Q: What chemical problem does this site on a bacterial thioesterase pose?

A: It is mostly strands, mixing nonpolar side chains with acidic ones. A binder has to cover greasy surface while compensating any polar groups it takes away from water.

Q: The target sequence is: MFDDAAYHMLYSVFGWTGSSDNENRIAWADVQHTIDYKAEVSAGDILEIEAKLTKIGNKSITIYYEMKNIGNNEVAATLQVISVLFDLQTRESVVISEDLKDLASKHFR

The starting design, a 63-residue minibinder, is: SANFRVRIEVLRIEGGEITARARAEPGGKRLELEFKVRTPDSDGRLKLAFFEAAAELIKALLQ

Co-folded model of the target and the binder:
């Protein structure tokens, strides 16, 4: 569920199609979720979620989300997701190519 | 600064059902999703549902 947000963002940014049996063997896998529940929300509240790329490692990427209640300027929750590029056939992590790193940077400037 | 911004309005919290609307406006284009979470559960599950709704809109925006 919660990893769906990070997955969809990575899928769209990095062009991973998923899906076909043996030909789309590279996939993102979430390896860590850290969520912090900071404030309650009520009916009528307006929340704003911002996502940003905080780190691109050799084989991993970290995306940070902040959920803010804009009516009172309080942070309601935060989420950090660490995802690893993974070869489904070999079941090993894969180095993120320079092309993919450049693509991600363009989307998170 | 963040490239992706999604706004969520909590419309109702009643009897274990939360109704909310998610909206994103990148480049002047507006996308919107109304959704319900039917758990009588905790504030944490509500926030998880909100992050999931943001994912749906981000997916649509990045097509």
């Amino acid at each position: 569920m919660f990893d769906d947000a990070a997955y969809h963002m990575l899928y769209s940014v990095f062009g991973w199609t998923g899906s076909s049996d043996n030909e789309n063997r590279i996939a993102w896998a979430d390896v860590q979720h850290t969520i912090d529940y900071k404030a309650e929300v009520s009916a009528g509240d307006i929340l704003e979620i911002e996502a940003k790329l905080t780190k691109i490692g050799n084989k991993s990427i970290t995306i940070y989300y902040e959920m803010k209640n804009i009516g009172n300027n309080e942070v309601a929750a935060t989420l950090q997701v660490i995802s690893v590029l993974f070869d489904l056939q070999t079941r090993e992590s894969v180095v993120i190519s320079e092309d993919l790193k450049d693509l991600a940077s363009k989307h998170f400037r | 600064s963040a490239n992706f911004r999604v706004r969520i309005e909590v419309l109702r919290i009643e009897g274990g059902e939360i109704t909310a609307r998610a909206r994103a406006e990148p480049g002047g284009k507006r996308l919107e999703l109304e959704f319900k979470v039917r758990t009588p559960d905790s504030d944490g599950r509500l926030k998880l549902a909100f992050f999931e709704a943001a994912a749906e809109l981000i997916k649509a925006l990045l097509q």

What are the verdicts based on?

A: Every structure and binding verdict is a prediction from a modeled interface, not a measurement.

Q: Would the S1M, N3F, K47M variant bind less well than the starting design?

A: No, it is predicted to bind about as well. Two loop positions and one helix position become nonpolar, but neither design settles into a reliable pose, so there are no contacts to compare. The starting design stays.

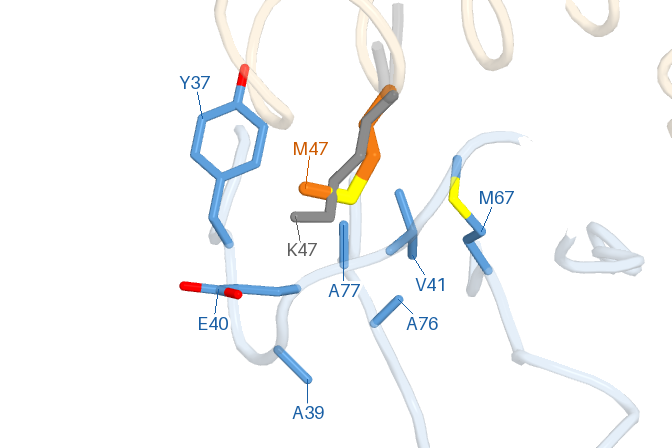
K47M with target residues including Y37, V41 and M67; close-ups show the old side chain gray, the new one orange and target residues blue. These views use one predicted model apiece and draw its polar contacts as dashes; a bond that most other predictions lack is treated as absent in the text.

Q: Verdict on D43S?

A: Neutral, by prediction, and not kept. The binder's helix loses a negative charge, but its placement remains uncertain.

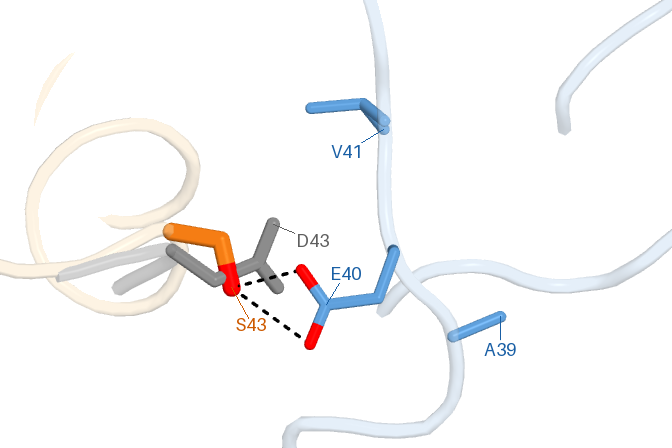
D43S with target A39, E40 and V41.

Q: True or false: the L48Y variant binds less tightly than the starting design.

A: False; computed binding is roughly equal. A larger, aromatic side chain on the helix yields no dependable pose, so leucine stays.

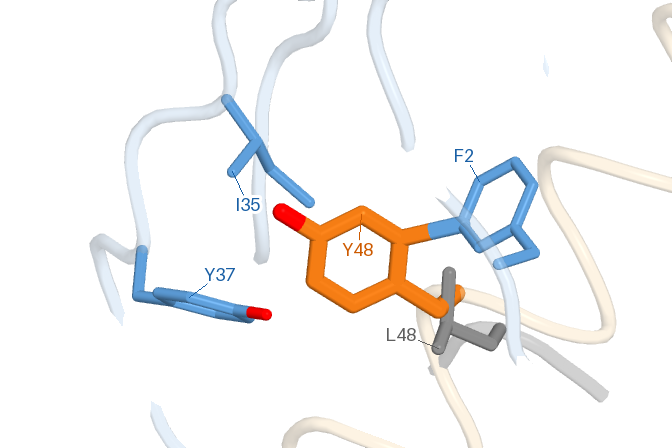
L48Y with target F2, I35 and Y37.

Q: Explain what N3A, I8R and F50H together do to binding.

A: They impair predicted binding and are dropped. I8R and F50H put polar groups at nonpolar strand and helix positions, which might disturb packing, but without a trustworthy pose the cause is unclear.

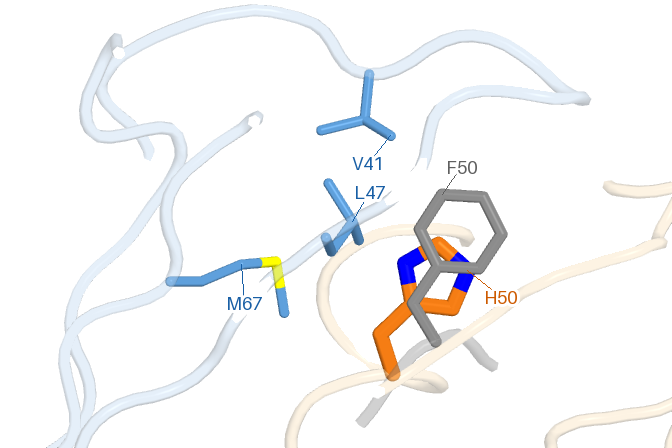
F50H with target V41, L47 and M67.

Q: Would S1Y be preferred over the starting design?

A: No; neither is expected to bind better. A ring at the binder's first residue leaves the pose unresolved, and serine stays.

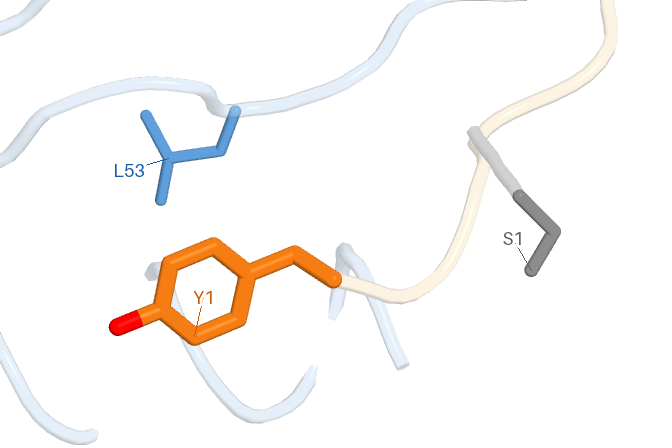
S1Y with target L53, the old binder laid onto the new pose.

Q: Is A55R a help, a hindrance or neither?

A: A predicted help, making this the best design so far. A defined pose appears, in which the helix's new arginine forms a salt bridge with target D30, hydrogen-bonds to target Y65, and lies against target A6, M9, Y65 and V81. Arginine probably suits this mixed patch because it offers both a long nonpolar stem and a charged tip, which alanine lacks.

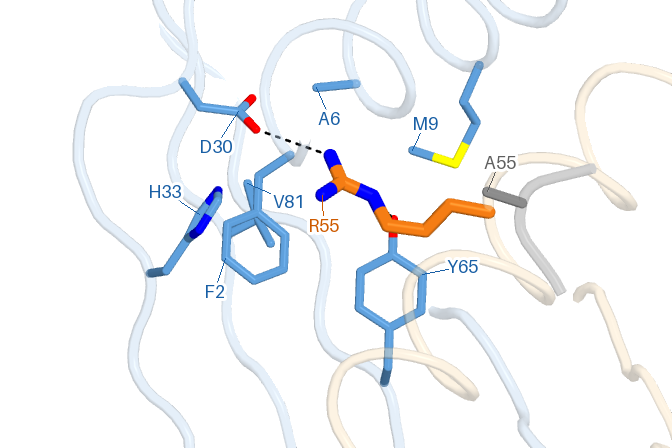
A55R with target residues including D30, Y65 and V81.

Q: Would the N3P, K47I, E52P variant bind less well than the best design so far?

A: Yes, less well in the model, so it is dropped. Previously, binder N3 touched target E50 and K52, binder K47 lay by target Y37 and M67, and binder E52 met target F2. Now no reliable pose remains. Proline may disrupt the helix at position 52, though this variant cannot single out one mutation.

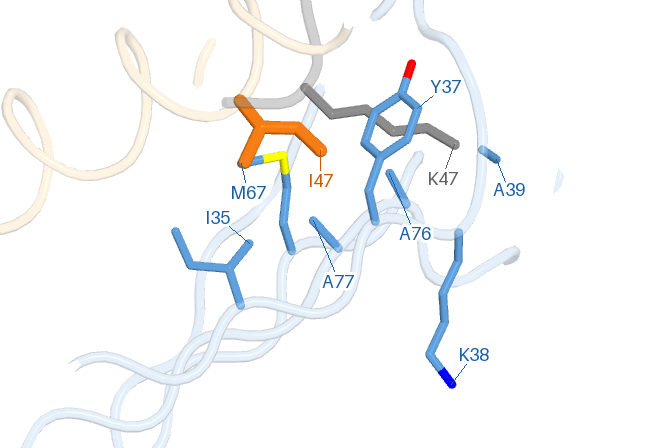
K47I with target residues including Y37, M67 and A77.

Q: Verdict on F50I?

A: Predicted neutral, so phenylalanine stays. Either side chain rests against target L47 and M67, suggesting that nonpolar bulk suffices without a ring. Binder I13 and L46 gain contacts with target S42 and V41 respectively, while binder F4 loses target H107.

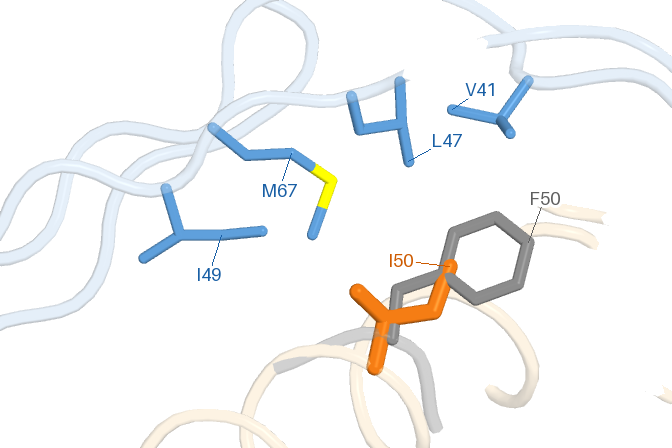
F50I with target V41, L47, I49 and M67.

Q: True or false: the V6R, D43N, L48K variant binds less tightly than the best design so far.

A: True, far less tightly by prediction, and it is discarded. Binder V6 and D43 had hydrogen-bonded to the backbone of target I49 and V41 respectively, and binder L48 had touched target F2 and I35. The pose becomes unreliable, plausibly because two nonpolar positions acquire positive charges.

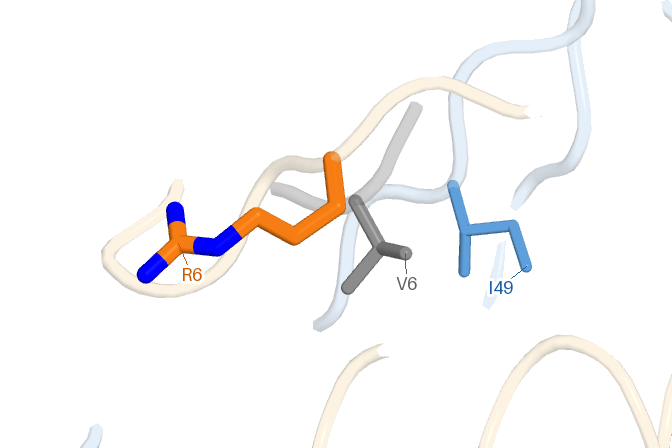
V6R with target I49.

Q: Explain what K47I alone does to binding.

A: It enhances predicted binding and is carried forward. Lysine sat among target Y37, V41, M67, A76 and A77, hydrogen-bonding to the backbone of target A39 and A76. Isoleucine gives up those bonds and the A76 contact but keeps the rest, so this largely nonpolar pocket seems to prefer an uncharged occupant. The pose also shifts: binder D43 now leans on target V41, while binder K59 and L62 leave target M9 and V13. The earlier setback involving K47I therefore probably came from one or both prolines.

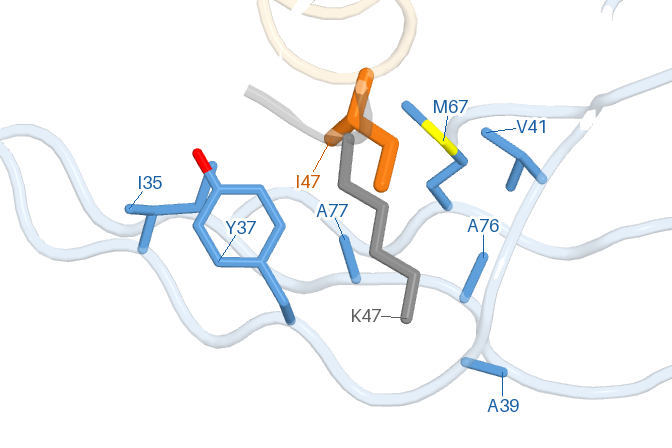
K47I with target residues including Y37, V41, M67 and A77.

Q: Would R7H be preferred over the best design so far?

A: No; neither is computed to bind better, and arginine stays. On the binder's first strand, it touches target I46 and I70 and forms a salt bridge with target E48. Histidine instead contacts and hydrogen-bonds to E48, apparently an even trade.

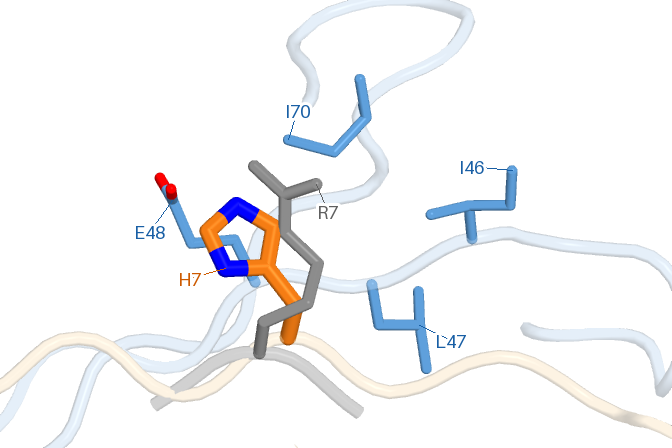
R7H with target I46, L47, E48 and I70.

Q: Is V6K a help, a hindrance or neither?

A: A large predicted hindrance, so valine stays. The defined pose disappears, including the backbone hydrogen bond between binder V6 and target I49. That contact alone does not explain the loss, since lysine has the same backbone. A long, charged side chain may upset the strand's packing, which would also fit the variant containing V6R.

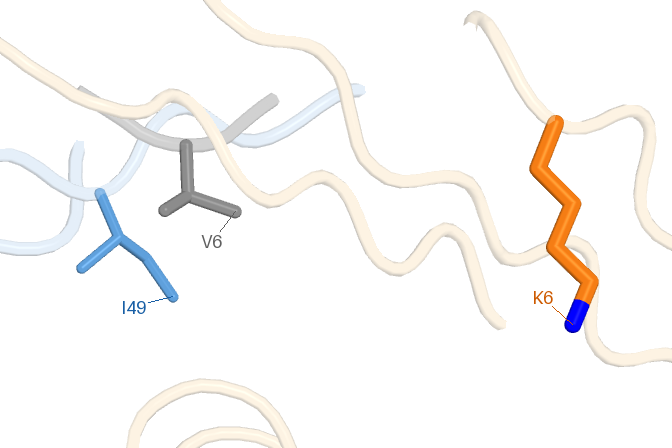
V6K with target I49, the variant laid onto the earlier design's pose.

Q: Would the P26Q, D43S, K59R variant bind less well than the best design so far?

A: No, it is predicted to bind far better, and all three are kept. On the binder's second strand, P26 had no consistent contact, whereas Q26 hydrogen-bonds to the backbone of target H107. On the helix, S43 retains aspartate's hydrogen bond to the backbone of target V41 without placing a negative charge beside target E40. Binder R59 touches target Y11, where lysine touched target W16.

The new bond and reduced repulsion may both contribute, but the credit cannot be divided. D43S alone was neutral, though in a design lacking a settled pose.

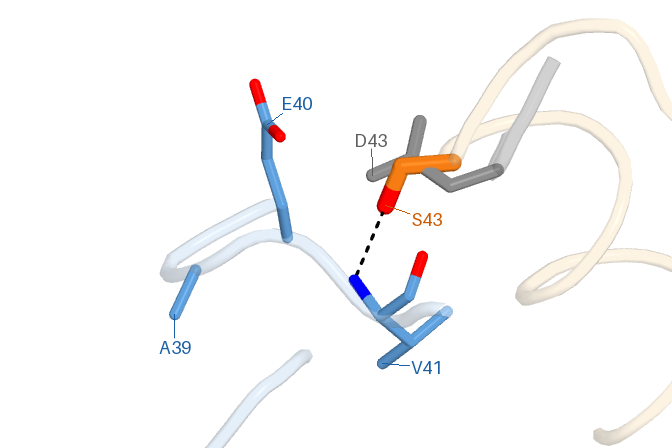
D43S with target A39, E40 and V41.

Q: Verdict on R7L?

A: Neutral in the prediction, and not kept. In the current pose, binder R7 simply rests on target I46, as leucine does, so the charge looks dispensable. Binder R59 also loses its contact with target Y11.

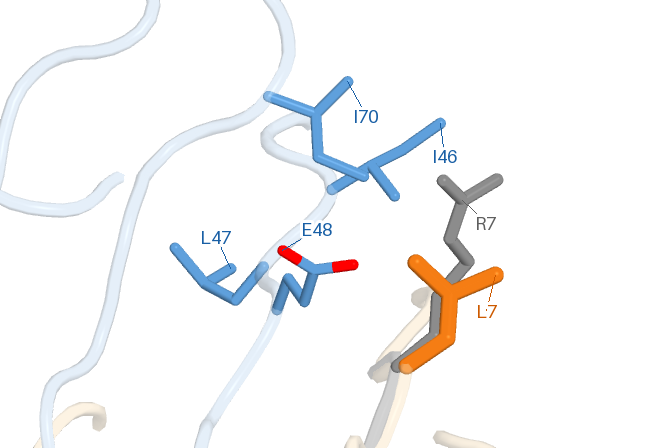
R7L with target I46, L47, E48 and I70.

Q: True or false: the F4I variant binds less tightly than the best design so far.

A: False; modeled binding is roughly equal, and phenylalanine stays. Both residues pair their backbone with target A51 and touch target F108, so the ring seems optional. Binder A2 gains contact with target R109, while binder R5 loses its salt bridge to target E48 and binder R59 leaves target Y11.

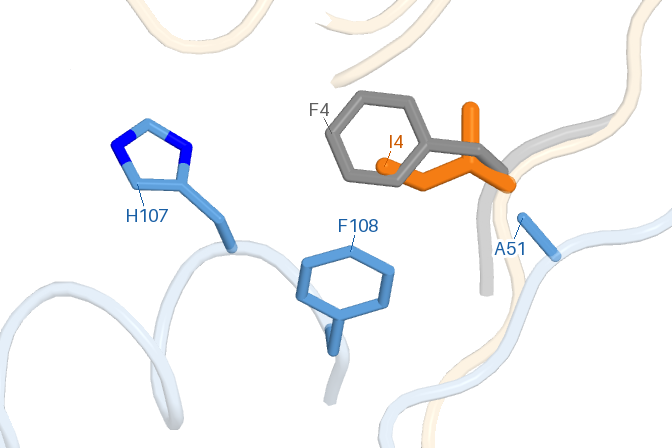
F4I with target A51, H107 and F108.

Q: Explain what S1D does to binding.

A: It leaves predicted binding essentially unchanged and is not kept. Serine grazes target R109 and aspartate only brushes target K52, suggesting this terminus contributes little. Binder N3 gains a hydrogen bond to the backbone of target F108 without evident benefit.

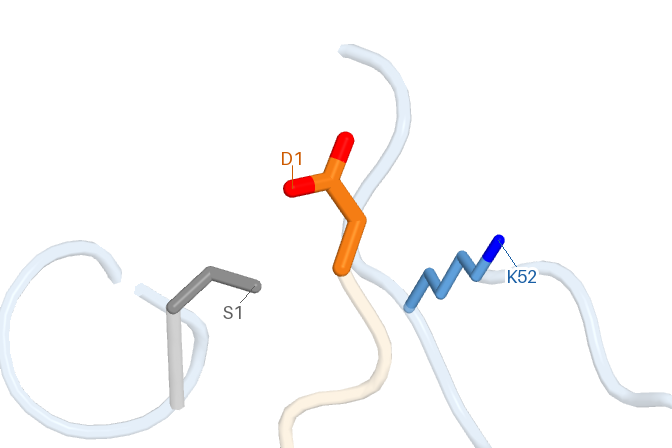
S1D with target K52, the old binder laid onto the new pose.

Q: Would A2P be preferred over the best design so far?

A: No; expected binding is similar, so alanine stays. In this loop, alanine has no lasting target contact. Proline reaches target E50, but binder R5 stops packing against that residue, perhaps cancelling the gain.

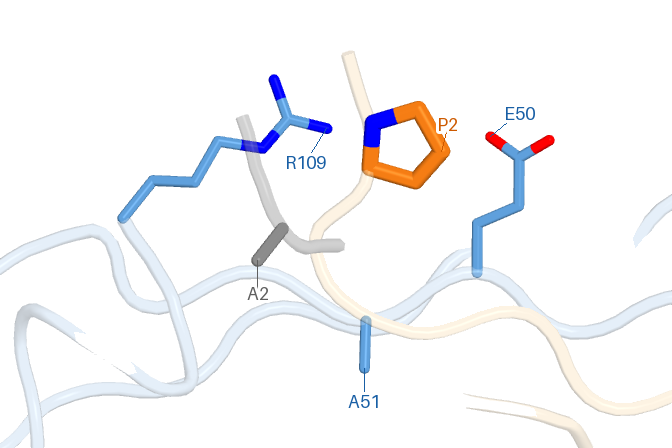
A2P with target E50, A51 and R109, the old binder laid onto the new pose.

Q: Which design is best overall?

A: The one carrying P26Q, D43S, K47I, A55R and K59R, which has a confidently modeled interface and is predicted to bind far better than the start. Its sequence is: SANFRVRIEVLRIEGGEITARARAEQGGKRLELEFKVRTPDSSGRLILAFFEAARELIRALLQ

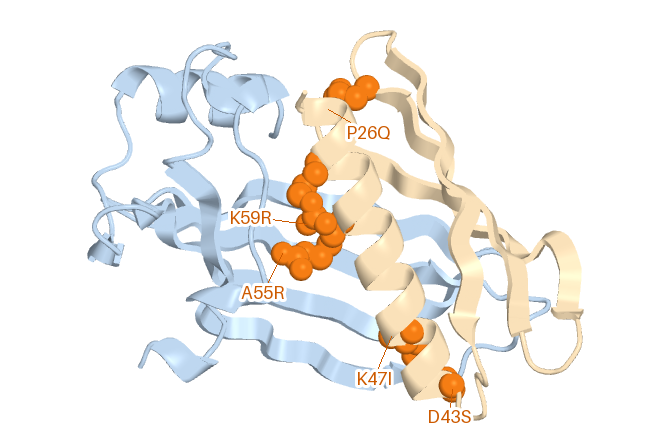
The final complex, target pale blue and binder pale orange, with side chains that differ from the start as orange spheres.

Q: What does this target want from a binder?

A: The predictions favor a paired strand beside a well-packed helix. Binder F4, V6 and I8 make backbone hydrogen bonds with target A51, I49 and L47, while binder R5 forms salt bridges with target E48 and E50. On the helix, binder I47, F50, F51 and A54 cover the patch around target Y37, L47, I49 and M67. Binder position 47 favors a nonpolar side chain, and position 55 an arginine reaching target D30 and Y65.

Binder Q26, S43 and R59 are favored as a set: a hydrogen-bonding partner for target H107, an uncharged neighbor for target E40, and a long side chain by target Y11. Binder positions 4 and 50 accept isoleucine, and 1, 2 and 7 tolerate the replacements tried. The predictions argue against positive charge at binder position 6 and, less certainly, against proline within the helix or an acid beside target E40.